Antibody variants against a MaoC-like domain-containing protein

The target is a MaoC-like domain-containing protein: MNNENRIASDIGYSDIKVGAVYSFEKEFSQKDVMDFAKLTGDFSPLHVDEEFGKKSRFKRNVIHGMLAASLFSTLVGMYCPGKKCIYLSQTLKFRKPIFPGDRLLVKGTVISKSESIRVVTIKTEILVKDIVVTEGEAKAMVTEDE

Our starting antibody Fv, numbered sequentially along each chain, is: VH: QVQLQESGPGLVKPSETLSLTCTVSGFSIKDDLWHWVRQAPGKGLEWLGVINDKGETNYNTPFTSRLTISVDTSKNQFSLKLSSVTAADTAVYYCARKSSYHLTHWGQGTLVTVSS VL: EIVLTQSPDFQSVTPKEKVTITCRASQSVSALLHWYQQKPDQSPKLLIKHISYPASGIPSRFSGSGSGTDFTLTINSLEAEDAATYYCQQAYGAHYTFGQGTKLEIK

Modelled complex:
């Protein structure tokens, strides 16, 4: 599903609530994988060489773990905090492979806020068929002018 | 393994403050989000609010002026205070744990009656 | 606030029949829609998570479906122990809400 027309959320620091959850769904095609490889230079054969993928233990190409993780930038920049943020850090664990065509559920839960520095901590996860395949923690600063 | 247990007075007079404590065993309160939900007799479930281990809260809108949720990590407990109660606040009160994405563990519930 | 409207409020059903309960949200909740079962005098129990995924230990006769704003809980071949009240719950955004509940009784 294409979200190119979405307007970034305009959420002030005081309106960001602990326990709030934001999510969206995404699917990557093999073309999207190739476009990411072109953009970043990551042409590792597991992602881009059909014969190499077929001979791998996965029996097909897998998407770049970092392509999937880039969806956390969408979560933070478009959903929460949205346009009024500076993305400070993101931890990542890649738990399971993701294949082109997999339906990804991207979720972010606000787990804490630091009032003195206006930083929110978001538990970020990607699920395929209800199984966590990528996870981590985002920290973002919400700008003073809300 | 994880158990939640509500405790507190079962009877509260109108205009006074309802006070409940949820004791958590089998799991550290520091690792998750902790909720209060209530259910008036014969009615549906109503979400009240949530707290994290740092004491940060998020209250359902109708309750923002009357509700206080607090946490005591040293006792592995979190608590609810609801001020200025009326008969409409008579309900079974549940504490619940949010594990990952959904409310997975619930206390047994405790009935609180608001009566003169 | 996101309002969840369930239908029906109440249904008297015969064992082994198929039961369908609907939940409509006032706005999109993405996939953050869950179903709970509450038997008389018991705490709610998580039944279906993320629209369609049964919680651990839930019998296969329970299934969920839907997307966006329209969601369905289905019980294929109802059993007597399924007499309970069923709630949908949304978890999108800052506040959680529950549907008003659907009570199932056995004829």
């Amino acid at each position: 599903m294409n979200n190119e027309n979405r307007i970034a959320s305009d959420i002030g620091y005081s309106d960001i609530k602990v326990g709030a959850v934001y999510s969206f769904e995404k699917e990557f095609s093999q073309k999207d994988v190739m476009d990411f490889a072109k953009l970043t230079g990551d042409f590792s054969p597991l992602h881009v060489d059909e014969e190499f993928g077929k001979k791998s233990r996965f029996k097909r190409n897998v998407i770049h773990g970092m392509l999937a993780a880039s969806l956390f930038s969408t979560l933070v920049g478009m959903y929460c905090p949205g346009k009024k943020c500076i993305y400070l850090s993101q931890t990542l664990k890649f738990r399971k492979p993701i294949f082109p065509g997999d339906r990804l559920l991207v979720k972010g839960t606000v787990i804490s806020k630091s009032e003195s520095i206006r930083v929110v901590t978001i538990k970020t996860e990607i699920l395929v068929k209800d199984i966590v395949v990528t996870e981590g923690e985002a920290k973002a600063m919400v700008t003073e002018d809300e | 393994q994880v158990q939640l247990q509500e405790s507190g007075p079962g009877l509260v007079k109108p205009s006074e403050t309802l006070s409940l404590t949820c004791t958590v065993s089998g799991f550290s309160i520091k690792d998750d989000l902790w909720h209060w939900v209530r259910q008036a007799p014969g009615k549906g479930l109503e979400w009240l609010g949530v707290i994290n281990d740092k004491g940060e809260t998020n209250y359902n809108t109708p309750f923002t002026s009357r509700l206080t949720i607090s946490v005591d990590t040293s006792k592995n407990q979190f608590s609810l205070k609801l001020s200025s109660v009326t008969a409409a606040d008579t309900a079974v009160y549940y504490c619940a744990r949010k594990s990952s994405y959904h409310l997975t563990h619930w206390g047994q519930g405790t009935l609180v009656t608001v009566s003169s | 606030e996101i309002v969840l409207t369930q239908s029906p409020d109440f249904q008297s059903v015969t064992p082994k029949e198929k039961v369908t309960i609907t939940c409509r949200a006032s706005q999109s909740v993405s996939a953050l829609l869950h179903w709970y079962q509450q038997k008389p005098d018991q705490s709610p129990k998580l039944l279906i998570k993320h629209i369609s995924y049964p919680a651990s230990g839930i019998p296969s006769r329970f299934s969920g479906s839907g997307s966006g704003t329209d969601f369905t809980l289905t019980i294929n071949s109802l059993e007597a122990e399924d007499a309970a009240t069923y709630y949908c719950q949304q978890a999108y955004g800052a506040h959680y809400t529950f549907g008003q509940g659907t009570k199932l009784e056995i004829k």

Every structure and binding effect here is a computed estimate, presumably reasonable but not measured.

Trial 1. Versus the starting design, the heavy-chain Y101K + light-chain L32N variant is predicted to be a far weaker binder. Heavy-chain Y101, in CDR-H3, lies against target K107, L127 and V132, while light-chain L32, in CDR-L1, covers target V21, S23 and K107. The variant cannot be placed reliably, so its contacts are unknown. A positive charge near target K107 could be costly, as could a polar amide beside target V21, but we cannot separate the two. The starting design remains the current lead.

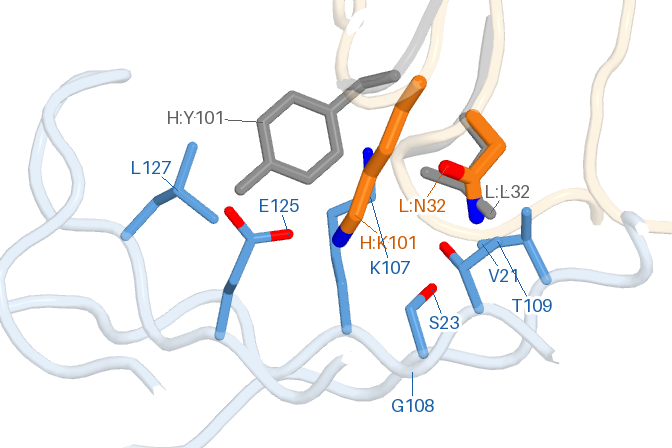
Heavy-chain Y101K + light-chain L32N are overlaid on the earlier pose near target V21, S23, K107 and L127, with old side chains gray, new ones orange and target residues blue. These views use one predicted model apiece and draw its polar contacts as dashes; some don't hold up in repeat predictions, and the text doesn't count them.

Trial 2. With heavy-chain K98R present, the antibody's modelled hold on the target loosens greatly. This CDR-H3 lysine only grazes target G19, V21 and T109, and the arginine variant has no dependable placement. The charge is unchanged, so perhaps the broader guanidinium group lacks room, though such light contacts do not explain so large a loss. We keep the lysine.

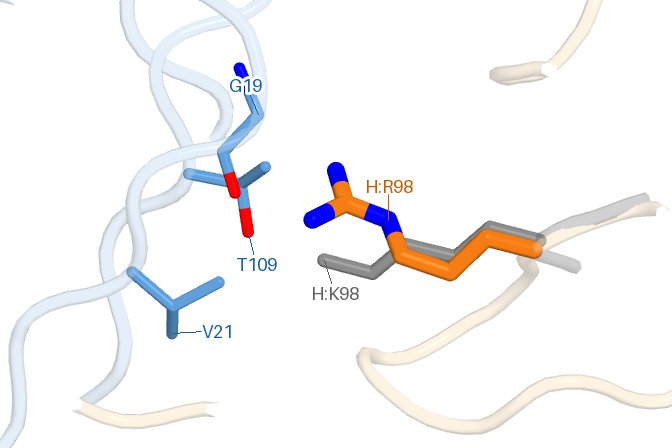
Heavy-chain K98R is overlaid on the earlier pose beside target G19, V21 and T109.

Trial 3. Here we assess light-chain Y53R + A94I, and its predicted binding is far weaker than that of the current lead. Light-chain Y53, in CDR-L2, rests on target K129 and D130, and light-chain A94, in CDR-L3, meets target K17. How the variant would sit is uncertain. Target K129 might repel the arginine, or isoleucine might crowd a space that suits alanine. Neither substitution is tested alone, and neither is kept.

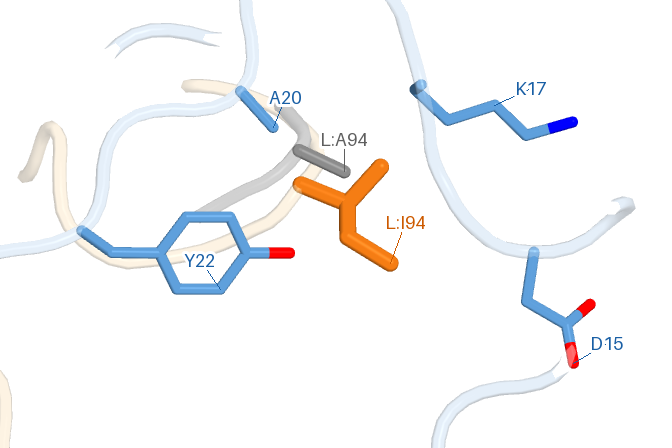
Light-chain A94I is shown with target D15, K17, A20 and Y22.

Trial 4. If light-chain K49H is made, the antibody is predicted to bind much worse. Although it belongs to the framework, this lysine reaches target D130 and forms a salt bridge. No trustworthy arrangement emerges with histidine, which is shorter and mostly uncharged at neutral pH. Loss of the charge pair is a likely cause, and the lysine stays.

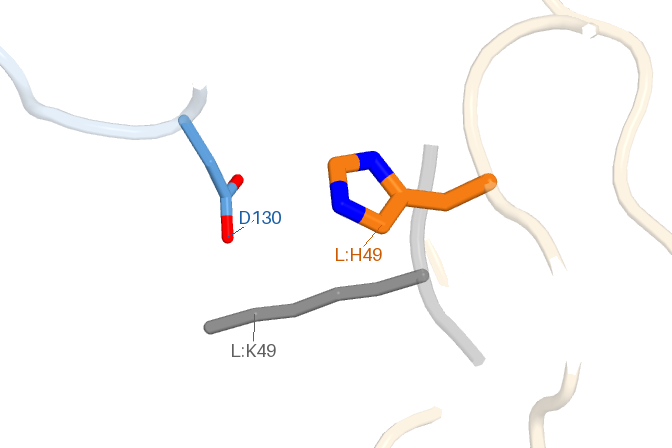
Light-chain K49H is shown with target D130.

Trial 5. Once heavy-chain N58P is introduced, the computed interaction weakens sharply. The CDR-H2 asparagine lies against target K17 and hydrogen bonds to the backbone of target V18. Proline cannot supply that bond and also restricts the antibody's own backbone. Either could matter, but the variant's position is too uncertain to tell. The current lead is unchanged.

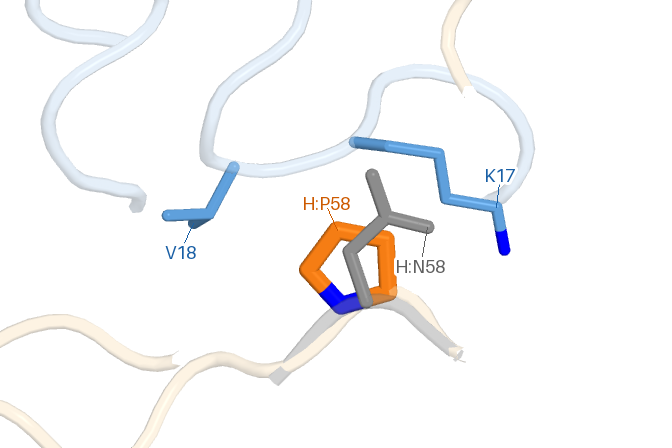
Heavy-chain N58P is overlaid on the earlier pose beside target K17 and V18.

Trial 6. Light-chain A91D is expected to improve binding greatly. Both alanine and aspartate at this CDR-L3 position merely brush target V21, so direct contact does not explain the gain. The new contacts appear elsewhere: heavy-chain K54 settles against target S112, and light-chain Y96 hydrogen bonds to the backbone of target G19. The aspartate may adjust how the loops sit, or its charge may complement this lysine-rich surface. This variant becomes the current lead.

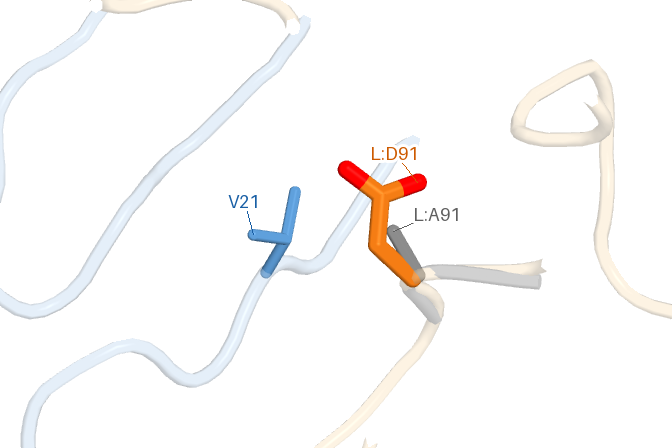
Light-chain A91D is shown with target V21.

Trial 7. Versus the current lead, light-chain L32F + Y53L is predicted to be much the weaker binder. It replaces the leucine lying across target V21, S23 and K107, and the tyrosine resting on target K129 and D130. The new contacts cannot be read with confidence. Phenylalanine may be too bulky for the first site, while leucine lacks the flat ring and hydroxyl that may suit the second. Both positions have changed only in paired substitutions, so their individual roles remain unresolved. We retain both original residues.

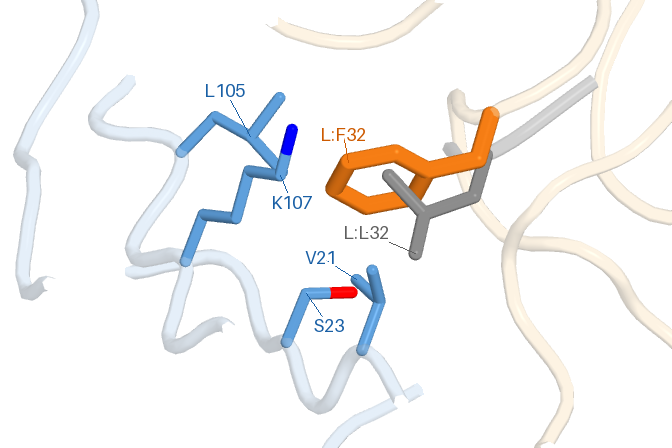
Light-chain L32F is shown with target V21, S23, L105 and K107.

Trial 8. With light-chain D91V + Y92M in place, the predicted grip on the target loosens a great deal. Valine skims target V21 just as aspartate does, while methionine gives up the tyrosine's contact with target Y22 and only brushes V21. Removing the aspartate that helped in trial 6 plausibly contributes, but the methionine may also carry a cost. Neither substitution goes forward.

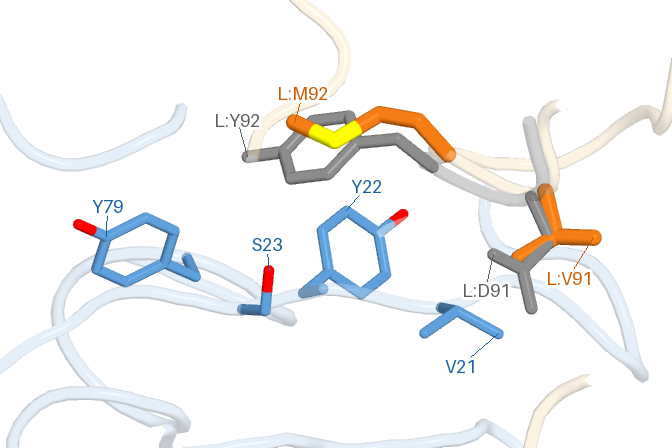
Light-chain D91V + Y92M are shown with target V21, Y22, S23 and Y79.

Trial 9. We turn to heavy-chain H102G, whose computed binding is stronger than that of the current lead. Neither residue at this CDR-H3 position keeps a consistent contact with the target. Next door, however, heavy-chain Y101 shifts from target V132 to D130. Light-chain H50 also gains close contact with target D130, while light-chain K49 loses its packing there. Glycine's small size and flexibility may let the loop settle differently, so the benefit looks indirect. H102G joins the current lead.

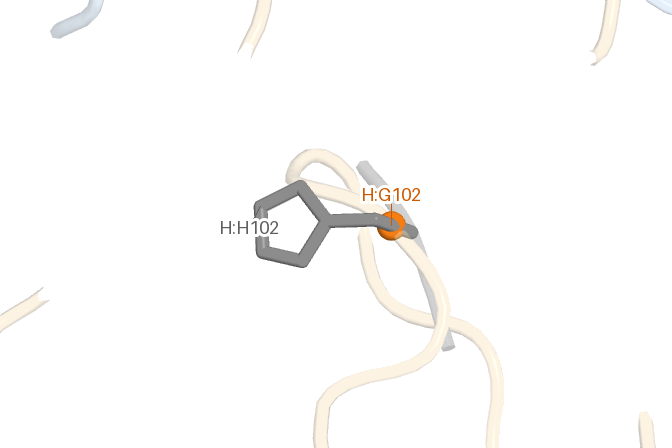
Heavy-chain H102G is shown, with no target residue close enough to be drawn.

Trial 10. If we make heavy-chain N58V, the antibody is expected to bind far worse. Valine still touches target K17 and lies against V18, but the asparagine's hydrogen bond to the V18 backbone is gone. Elsewhere, heavy-chain E56 and Y101 gain contact with target V18 and V132, respectively, and light-chain Y92 loses target Y22. Valine and proline both lack a polar side chain and both fare badly here, which suggests that the hydrogen bond matters more than added packing. The asparagine stays.

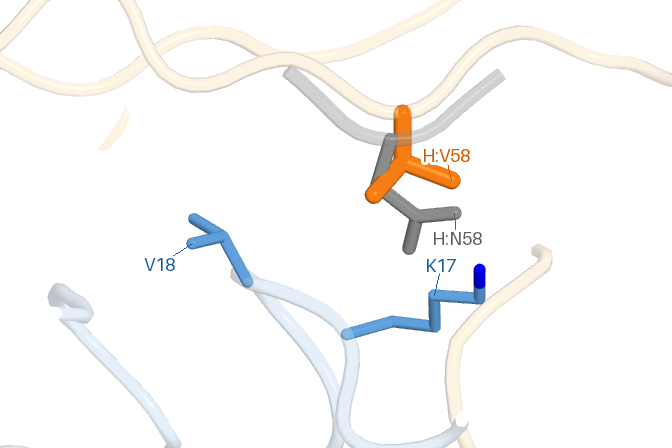
Heavy-chain N58V is shown with target K17 and V18.

Trial 11. Once heavy-chain S99T + S100T are introduced, the modelled interaction strengthens. In CDR-H3, position 99 makes no lasting target contact before or after. At position 100, threonine preserves serine's backbone hydrogen bond to target K107 and its hydrogen bond to E125, and adds packing against target E125 and L127. Heavy-chain Y101 also gains a hydrogen bond to the backbone of target D130. Keeping a hydroxyl while adding a methyl group plausibly improves the fit, although the gain belongs to the pair. Both substitutions enter the current lead.

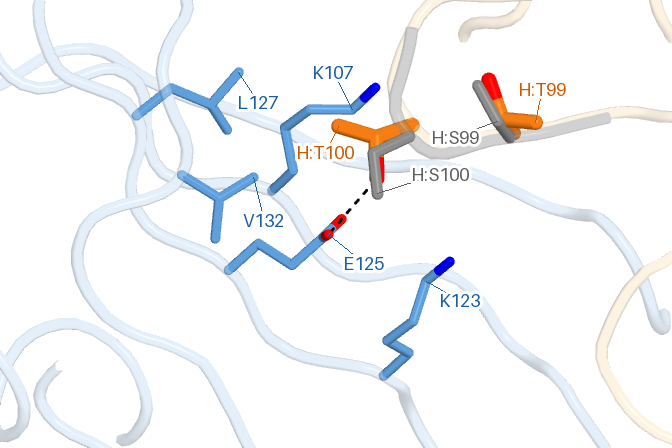
Heavy-chain S99T + S100T are shown with target K107, K123, E125, L127 and V132.

Trial 12. Heavy-chain D31K is expected to leave binding about as it is. Neither aspartate nor lysine at this CDR-H1 position engages the target consistently, which probably explains why even a charge reversal matters so little. The current lead keeps its aspartate.

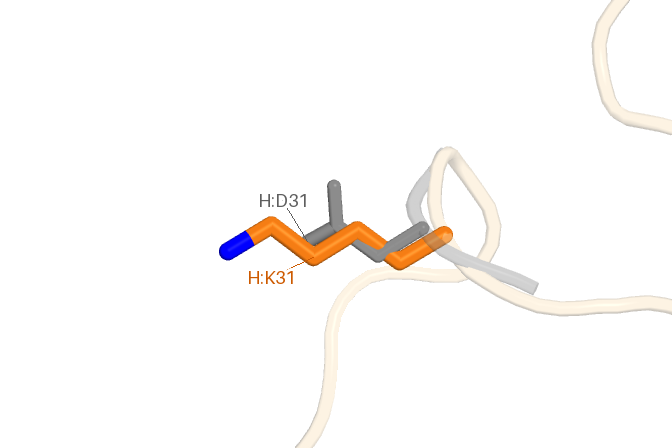
Heavy-chain D31K is shown, with no target residue near enough to appear.

Trial 13. Versus the current lead, light-chain Y92T is predicted to be about an equally good binder. The tyrosine's contact with target Y22 disappears, and threonine only grazes target V21. That aromatic contact therefore seems dispensable in this background. This adds to the suspicion that light-chain D91V matters in trial 8, without proving it, since methionine may behave differently from threonine. We keep the tyrosine.

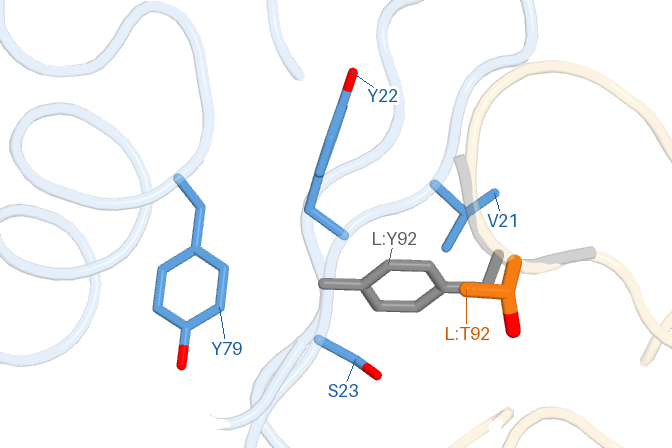
Light-chain Y92T is shown with target V21, Y22, S23 and Y79.

Trial 14. With heavy-chain Y101H present, the computed hold on the target stays roughly the same. Histidine still lies against target D130, but loses the tyrosine's contact with target L127 and its hydrogen bond to the D130 backbone. Light-chain H50 also loses its packing against target D130. These losses do not explain the even outcome, though a smaller aromatic ring may simply be enough here. The substitution is not carried forward.

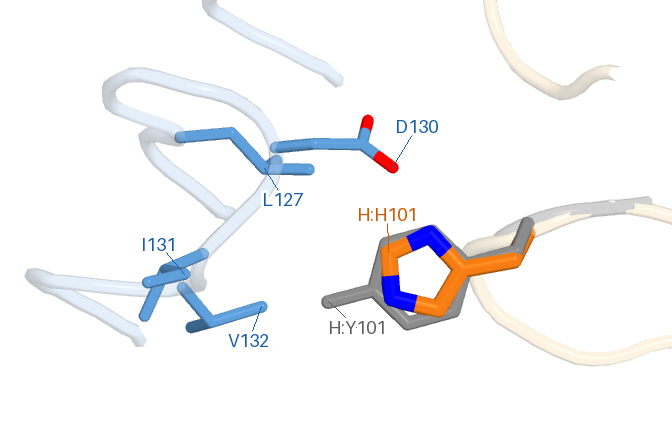
Heavy-chain Y101H is shown with target L127, D130, I131 and V132.

The best design overall carries light-chain A91D and heavy-chain S99T + S100T + H102G. It is predicted to bind far better than the starting design, with a confidently modelled interface.

Its sequence is: VH: QVQLQESGPGLVKPSETLSLTCTVSGFSIKDDLWHWVRQAPGKGLEWLGVINDKGETNYNTPFTSRLTISVDTSKNQFSLKLSSVTAADTAVYYCARKTTYGLTHWGQGTLVTVSS VL: EIVLTQSPDFQSVTPKEKVTITCRASQSVSALLHWYQQKPDQSPKLLIKHISYPASGIPSRFSGSGSGTDFTLTINSLEAEDAATYYCQQDYGAHYTFGQGTKLEIK

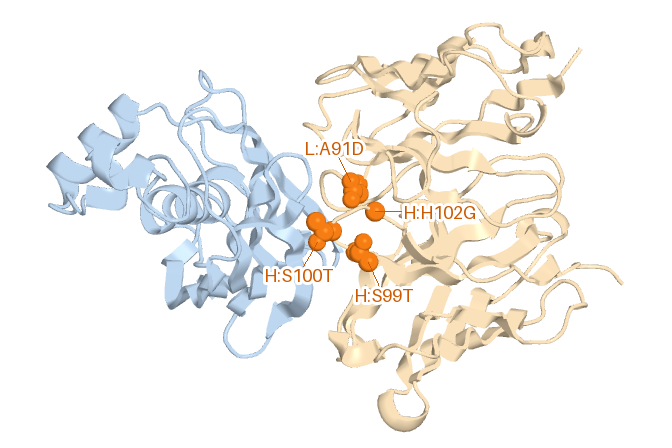
The whole final complex shows the target in pale blue and the antibody in pale orange, with side chains that differ from the start as orange spheres.

So what does this target want from a binder? The predictions favor well-placed polar groups along its strands and loops. The clearest cases are asparagine at heavy-chain 58, bonding to the backbone of target V18, and lysine at light-chain 49, pairing with target D130. They also favor aspartate at light-chain 91, lysine at heavy-chain 98 and glycine at heavy-chain 102, despite little or no direct contact. Threonines at heavy-chain 99 and 100 are favored as a pair, with the latter meeting target K107, E125 and L127.

Light-chain L32, Y53 and A94 supply an aliphatic, an aromatic and a small side chain that seem worth keeping, although that evidence comes only from paired substitutions. There is more latitude at heavy-chain 31 and 101 and light-chain 92, which tolerate lysine, histidine and threonine, respectively. The predictions argue against proline or valine at heavy-chain 58, and against even seemingly mild replacements for the two lysines: histidine at light-chain 49 and arginine at heavy-chain 98.